# Reading a nanobody interface on a MIP18 family-like protein

The starting design is a 124-residue nanobody that lays all three CDR loops against a MIP18 family-like domain-containing protein from Companilactobacillus.

Target: MDDKIMIIKNHLSEVIDPDMELDIINLGLIYDIELNQDICNIKMTMPTRSCQFGESITQNVIKAVEKIDFVSKCNLEMVWTPVWTKERMSKIARMTLGV

Starting nanobody: QVQLVESGGGLVQAGGSLKVSCAASGRTFGNLIIAWFRQAPGKEREFVSGIGHLGTAGYADSVKGRFTISRDNTKNTVSLQMDSLKPEDTAVYYCAAADPVFRSFGSSDDDIYWGQGTQVTVSS

Here is the predicted structure of the unmutated complex.
């Protein structure tokens, strides 16, 4: 595993969904992380297109990634395909939430 | 990598109480989702309780109302207070963690770290 990708994931794990109170990586909301030199490109989704915390979560993603010393910019792309389902959550996250 | 160590198991009579604890090391404790599973002889390992980063707790139906999971980030521990114990609660109790750093972006069973287990025996 790329050490820089692990660092990015660690910072992303600080981003908590306020409804589910679990990190967005365990919720399966991150679809792709690409680091191109000092530019980090992230593809992510939300459980629904109308999630009321979507803007705050996306702002927190950008903030979390852009504080990393080897990242100068985070480009965030919201994607809706494949459609998010609870099967993307980690097993422990699903069991903790009862879903 | 994360290391998990359970403690606090023992022998207790039915109706009694016991607290098991899980200490985590090797990773930032606050970033982990921690859960308790248990395995009785001849049965598969089953979920008991889990706790998220901010204290959101979940429970299996069989223990709801009797067990309480809690998290102490200053001690890097997760604890399971087990009250009103029944002989059917007899099992090895395992601490388990999901570490987001090692999660792939598809489903993966290899993102769960397990402790060694602690025996809880409830006599009738």
């Amino acid at each position: 595993m790329d050490d820089k990708i692990m660092i990015i994931k660690n910072h992303l794990s600080e981003v908590i969904d306020p409804d589910m109170e679990l990190d967005i990586i365990n919720l399966g909301l991150i679809y792709d992380i690409e680091l191109n030199q000092d530019i980090c490109n992230i593809k992510m989704t939300m459980p629904t297109r109308s999630c009321q915390f979507g803007e705050s979560i996306t702002q927190n993603v950008i903030k979390a990634v852009e504080k990393i010393d080897f990242v100068s910019k985070c480009n965030l792309e919201m994607v809706w395909t494949p459609v998010w389902t609870k099967e993307r959550m980690s097993k422990i996250a699903r069991m903790t939430l009862g879903v | 990598q994360v290391q998990l160590v359970e403690s606090g198991g023992g022998l207790v009579q039915a109706g009694g109480s016991l607290k098991v604890s899980c200490a985590a090391s090797g990773r930032t404790f606050g970033n982990l989702i921690i859960a308790w599973f248990r395995q009785a002889p001849g049965k598969e390992r089953e979920f008991v309780s889990g706790i998220g980063h901010l204290g959101t707790a979940g429970y299996a139906d069989s223990v709801k109302g009797r067990f309480t999971i809690s998290r102490d980030n200053t001690k890097n521990t997760v604890s399971l207070q087990m009250d009103s114990l029944k002989p059917e609660d007899t099992a090895v109790y395992y601490c388990a963690a999901a570490d987001p750093v090692f999660r792939s972006f598809g489903s993966s069973d290899d993102d769960i770290y397990w402790g060694q287990g602690t025996q809880v025996t409830v006599s009738s």

Numbering is sequential along each chain, rather than following an antibody scheme. All structures, and all verdicts on whether binding rises, falls or holds, are computed rather than measured.

In CDR1, Arg27 and Asn31 hydrogen-bond to target Asn10, while Ile33 sits among target Leu22, Asn26, Ile92 and Ala93. CDR2 covers target Ile16 and Glu21 to Asp23. In CDR3, Pro100 and Arg103 meet target Ile25, and Phe105 rests on target Lys9, Ile30, Tyr31 and Ile33. Framework Phe37 and Phe47 cover target Met95.

Each mutant carries substitutions in the incumbent, the best nanobody so far, and is compared with it.

## Mutant 1

With Ala57Pro, Phe102Trp, Phe105Gly and Asp109Tyr, the modelled interface deteriorates sharply. Trp102 leaves target Met6 for the patch Phe105 vacates, and Tyr109 cannot keep aspartate's salt bridge to target Lys91. The pose shifts and CDR1 loses hydrogen bonds, so refilling the aromatic patch apparently does not compensate.

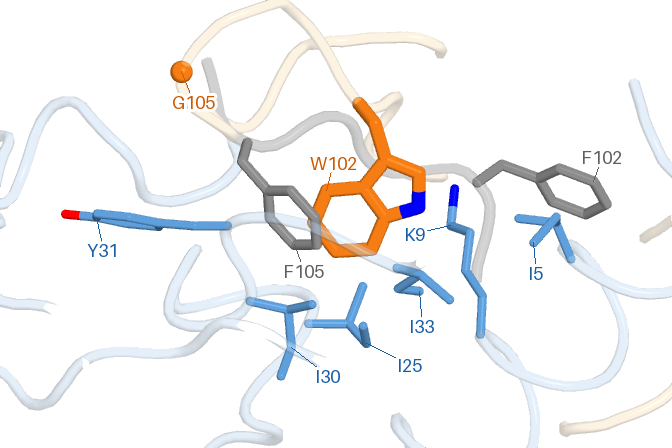
Phe102Trp and Phe105Gly near target Lys9, Ile30 and Tyr31, with old side chains gray, new ones orange and target residues blue. The close-ups each come from a single predicted structure, whose polar contacts are dashed; some don't hold up in repeat predictions, and the text doesn't count them.

## Mutant 2

Arg27Lys and Ile33Leu leave predicted binding essentially unchanged, and the incumbent stays. Leucine reaches the same four target residues as its isomer. The bond from position 27 to target Asn10 and the salt bridge to target Lys91 both disappear, suggesting that neither is essential.

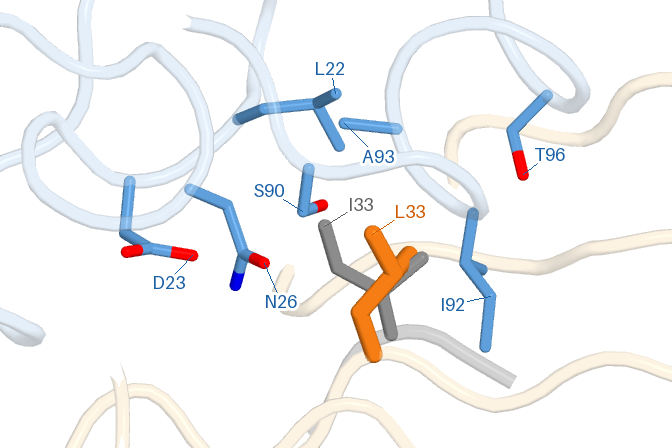
Ile33Leu among target Leu22, Asn26, Ile92 and Ala93.

## Mutant 3

Ala97Tyr with Pro100Thr is predicted to diminish binding. Tyr97 only grazes target Ile92, as alanine does. Thr100 keeps target Ile25 and gains a backbone bond to Lys9, but gives up packing on Ser13 and Asp23. Proline's rigid ring may fit that surface better.

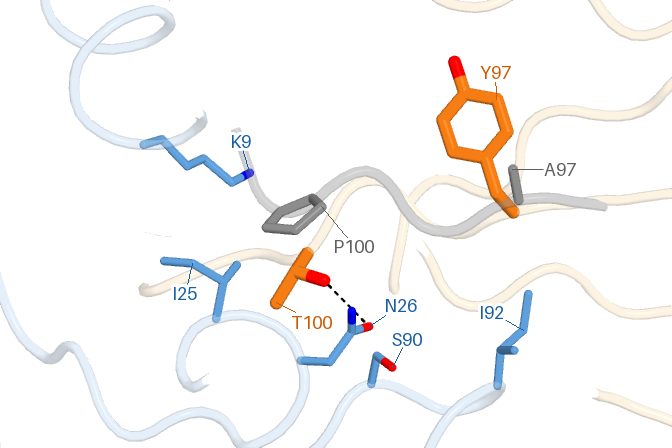
Pro100Thr and Ala97Tyr with target Lys9, Ile25 and Ile92.

## Mutant 4

For Gly52Asp and Phe105Tyr, the predicted effect is strongly negative. Tyr105 largely leaves the patch phenylalanine occupies, and both CDR1 bonds to target Asn10 vanish. Asp52 puts a negative charge near target Glu21, so repulsion could contribute.

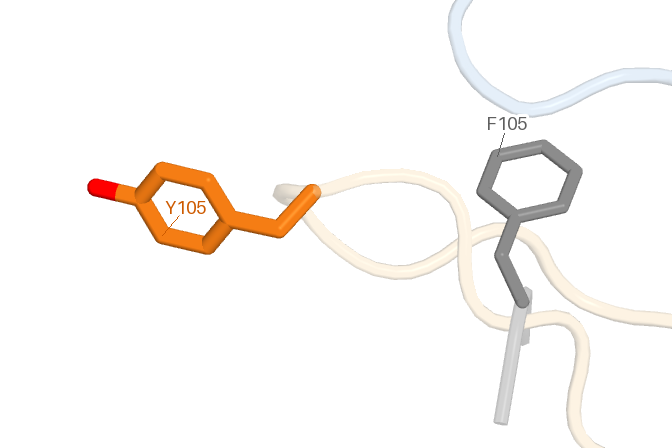
Phe105Tyr, with no target residue close enough to draw.

## Mutant 5

Combining Asn31Pro, His53Met, Gly58Asn and Ser107Tyr makes the modelled interface deteriorate. Proline cannot supply Asn31's hydrogen bonds to target Asn10 and Ser13. Met53 keeps target Ile16 but loses Leu22 and Asp23. New CDR2 bonds to target Glu21 and the Met95 backbone seem insufficient in exchange.

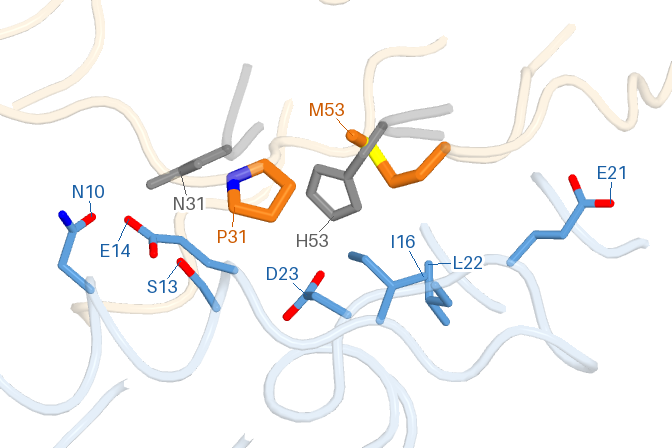
His53Met and Asn31Pro with target Asn10, Ser13, Ile16 and Asp23.

## Mutant 6

Ile33Arg, Gly58Met, Pro100Leu and Phe105Met are predicted to diminish binding severely. No reliable pose emerges, so the new contacts cannot be read. Three packing residues change at once, and putting arginine's charge into a largely hydrophobic site is one plausible cost.

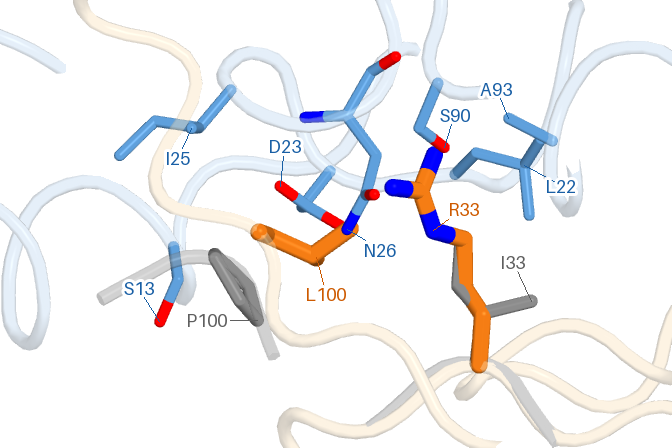
Ile33Arg and Pro100Leu overlaid on the earlier pose, near target Leu22, Ile25 and Ala93.

## Mutant 7

The predicted effect of Ile33Val, Gly50Asp, Leu54Met and Asp109Thr is heavily negative. Again the placement is too uncertain to interpret. Valine shortens a packing side chain, and aspartate adds charge where glycine skims target Thr96, but neither can be singled out.

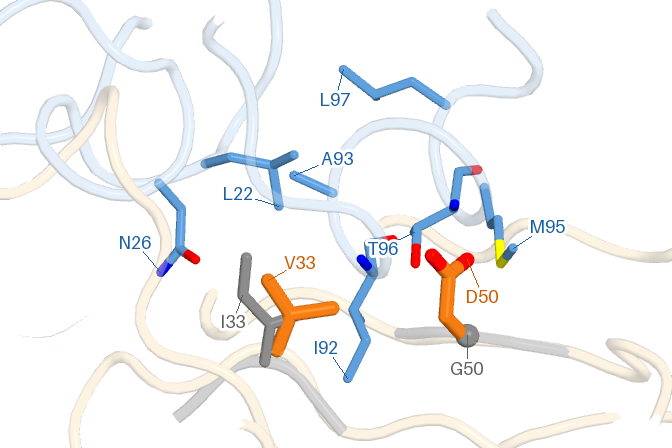
Ile33Val and Gly50Asp overlaid on the earlier pose, near target Leu22, Ile92 and Thr96.

## Mutant 8

After Leu54Ala and Pro100Ser, the modelled interface deteriorates. Ala54 loses leucine's contacts with target Ile16 and Glu21, while Ser100 retains only target Ile25. His53 also releases target Leu22 and Asp23. The smaller side chains probably cover too little surface.

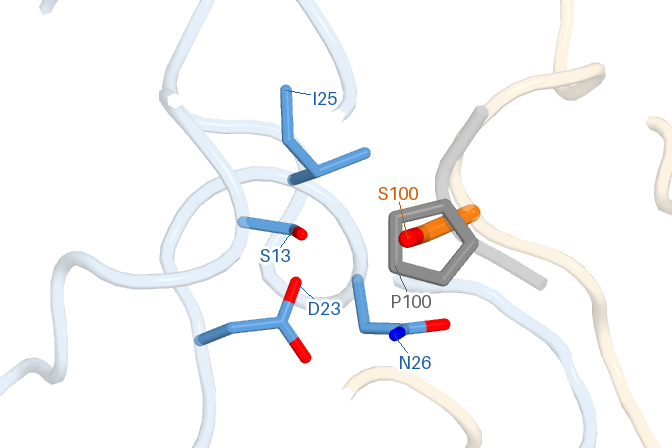
Pro100Ser beside target Ser13, Asp23 and Ile25.

## Mutant 9

Gly30Ser, Ile34Met, His53Arg and Ala57Ser are predicted to boost binding, and this mutant becomes the incumbent. Arg53 trades histidine's contacts with target Ile16, Leu22 and Asp23 for packing on Glu14. A positive charge may suit this acidic region, although no salt bridge appears there.

The other three positions hardly engage the target. Elsewhere, nanobody Ala35 and Asp110 gain packing on target Ile92 and Lys91 respectively, while Asp109's salt bridge goes. No single substitution can take the credit.

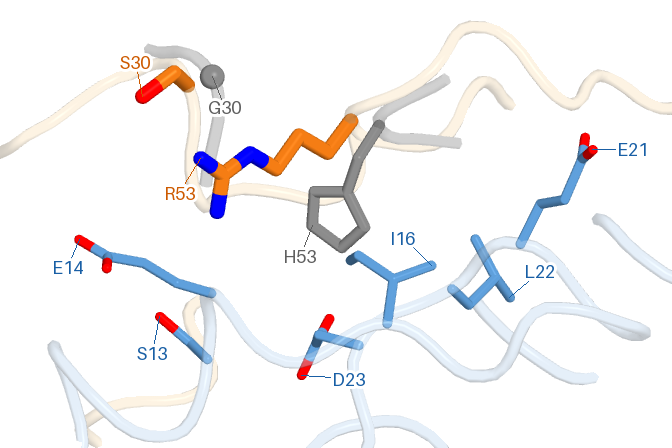
His53Arg and Gly30Ser with target Glu14, Ile16 and Asp23.

## Mutant 10

With Asn31Phe, Arg103Lys, Phe105Tyr and Gly106Ser, predicted binding falls steeply. Arg103 hydrogen-bonds to the backbone of target Ile25 and Arg88, whereas Lys103 holds no lasting contact, so charge alone seems inadequate. Phe31 swaps bonds to target Asn10 and Ser13 for packing around Met6. Tyr105 again leaves the aromatic patch, and the pose moves.

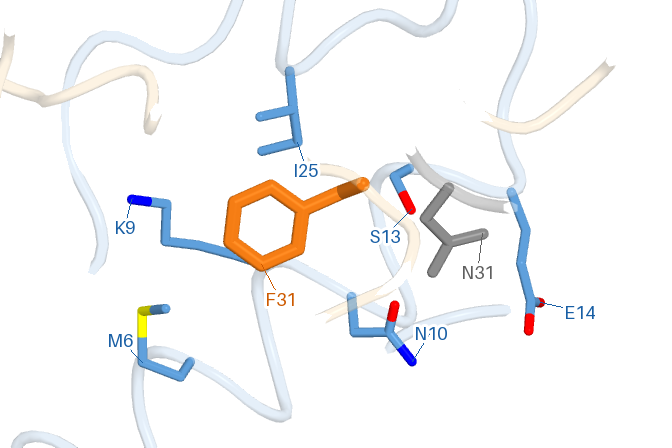
Asn31Phe beside target Met6, Lys9 and Asn10.

## Mutant 11

Gly50Ile and Ser108His have a strongly negative predicted effect. The original residues only brush target Thr96 and Glu87 respectively. Larger ones might crowd the interface, but without a dependable pose that remains a guess.

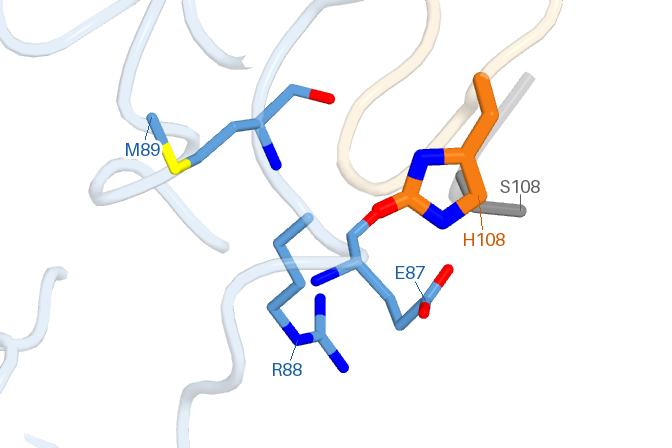
Ser108His near target Glu87, Arg88 and Met89.

## Mutant 12

Ser57Asn, Ala97Val, Ala98Ser and Ile112Asn are predicted to diminish binding. Ser98 adds a hydrogen bond to target Asn26, while nanobody Leu54 loses target Ile16. Positions 98 and 112 still touch target Ile92, but both are now polar, probably a poorer match for its hydrocarbon side chain.

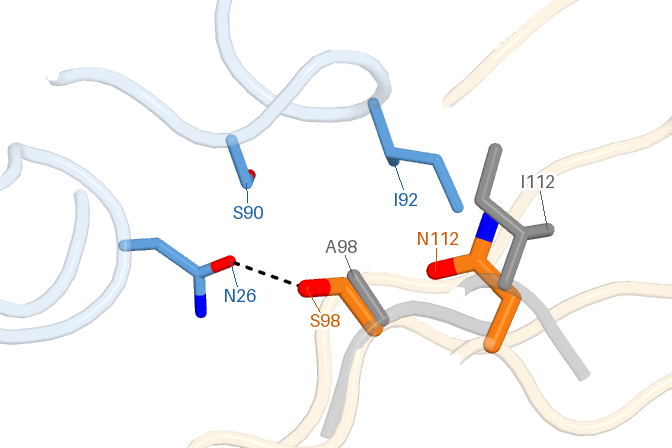
Ala98Ser and Ile112Asn around target Asn26 and Ile92.

## Mutant 13

Under Ile33Trp and Arg103Gln, the modelled interface deteriorates greatly. Tryptophan extends its contacts to target Thr96 and Leu97, but Gln103 loses arginine's packing and keeps just a backbone bond to target Arg88. The pose shifts, breaking bonds to target Asn10 and Glu21. Extra contact at one position need not improve the overall fit.

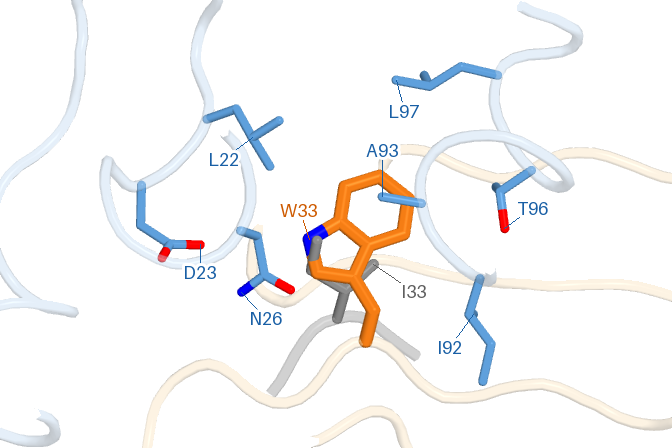
Ile33Trp among target Leu22, Ile92, Thr96 and Leu97.

## Mutant 14

For Ile33Leu and Arg103Tyr, the predicted effect is positive, giving a new incumbent. Tyr103 packs against target Ile25, Met89 and Ser90 and hydrogen-bonds to the backbone of Arg88, Met89 and Ser90. Like arginine, it offers a flat surface and a polar tip, but with less flexibility and no charge.

Leu33 keeps only target Ile92 and Ala93, and Phe105 moves to target Glu87 and Arg88. Since Ile33Leu belonged to a neutral pair in mutant 2, tyrosine is the likelier contributor, though it is never tested alone.

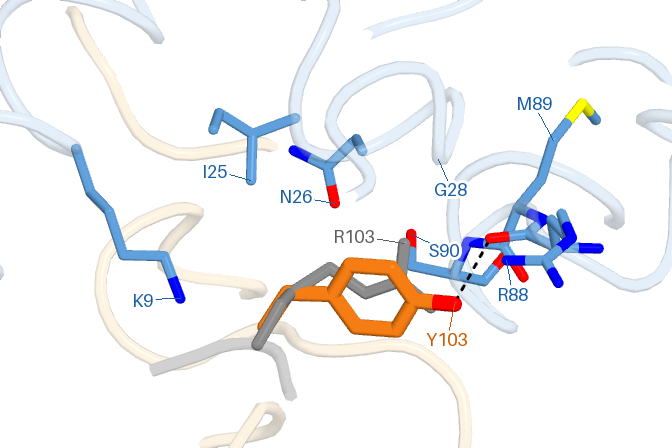
Arg103Tyr between target Ile25, Arg88, Met89 and Ser90.

## Mutant 15

Arg53Lys, Phe102Asp, Phe105Leu and Ile112Val are predicted to diminish binding. Lys53 keeps target Ile16, which arginine now contacts, and adds a bond to the Ser13 backbone. Asp102 abandons target Met6, and Leu105 moves from target Glu87 and Arg88 toward Tyr31. Losing two aromatic rings is a plausible explanation.

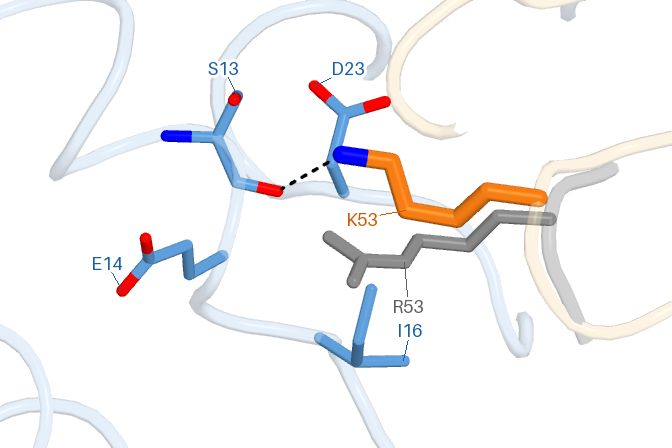
Arg53Lys near target Ser13, Glu14 and Ile16.

## Mutant 16

Leu33Val with Phe105Trp gives a negative predicted effect. Valine keeps target Ile92 but exchanges Ala93 for Asn26, while tryptophan retains target Arg88 and loses Glu87. Both preserve the general chemistry, which suggests that shape matters at one or both sites.

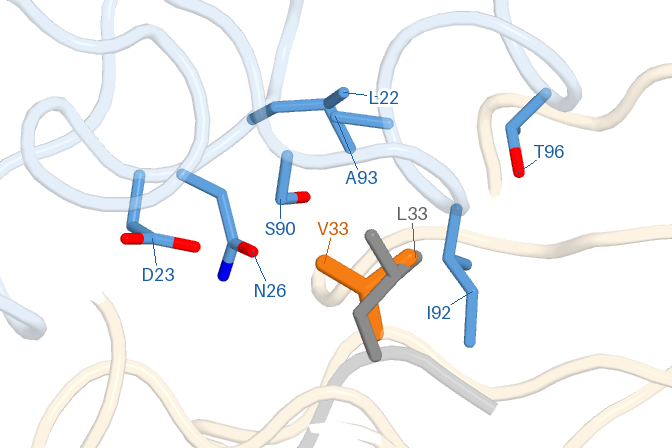
Leu33Val with target Asn26, Ile92 and Ala93.

## Mutant 17

With Gly50His and Pro100His, the modelled interface deteriorates markedly. His50 reaches target Glu21, Leu22 and Thr96, but His100 holds only target Ser13, losing Asp23 and Ile25. The nanobody shifts and sheds contacts with target Ile92, Ala93 and Met95. A new salt bridge from Arg53 to target Glu14 apparently cannot offset this.

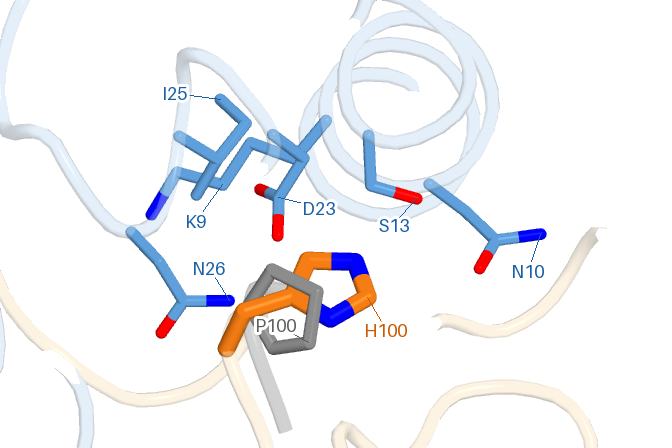
Pro100His beside target Ser13, Asp23 and Ile25.

## What this target wants from a binder

The best design overall is mutant 14, which carries Gly30Ser, Ile33Leu, Ile34Met, His53Arg, Ala57Ser and Arg103Tyr. Its interface is confidently modelled, and it is predicted to bind better than the start.

Final nanobody: QVQLVESGGGLVQAGGSLKVSCAASGRTFSNLLMAWFRQAPGKEREFVSGIGRLGTSGYADSVKGRFTISRDNTKNTVSLQMDSLKPEDTAVYYCAAADPVFYSFGSSDDDIYWGQGTQVTVSS

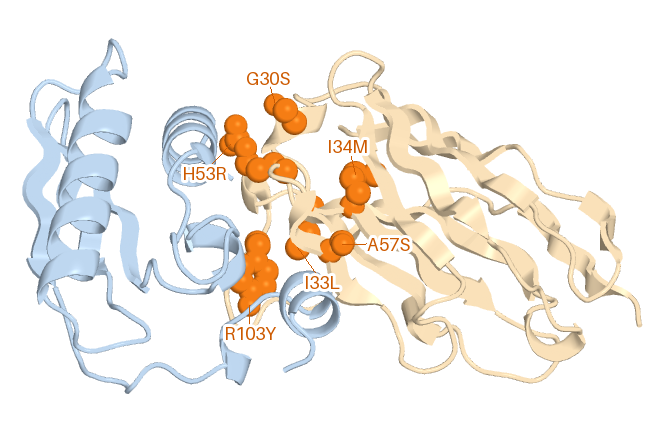
The final complex, with the target pale blue, the nanobody pale orange and changed side chains as orange spheres.

The predictions favor nonpolar cover for target Ile92, Ala93 and Met95: leucine or isoleucine at nanobody position 33, supported by Ala35, Ala98, Ile112, Phe37 and Phe47. In CDR3 they favor rigid Pro100 against target Ile25, and Tyr103 combining packing with hydrogen bonds to the target backbone at 88 to 90. Phenylalanine is preferred at 102, on target Met6, and at 105, although that ring's partners vary.

At the edges, the favored design has Arg53 and Leu54 on target Ile16, with hydrogen bonds from Asn31 to target Asn10 and from Thr56 to target Glu21. The salt bridge to target Lys91 appears dispensable.

The predictions disfavor replacing Gly50, Pro100 or Phe105, putting arginine, tryptophan or valine at 33, using lysine or glutamine at 103, and surrounding target Ile92 with polar side chains. Each warning comes from combined substitutions, so treat it as a pattern rather than an isolated effect.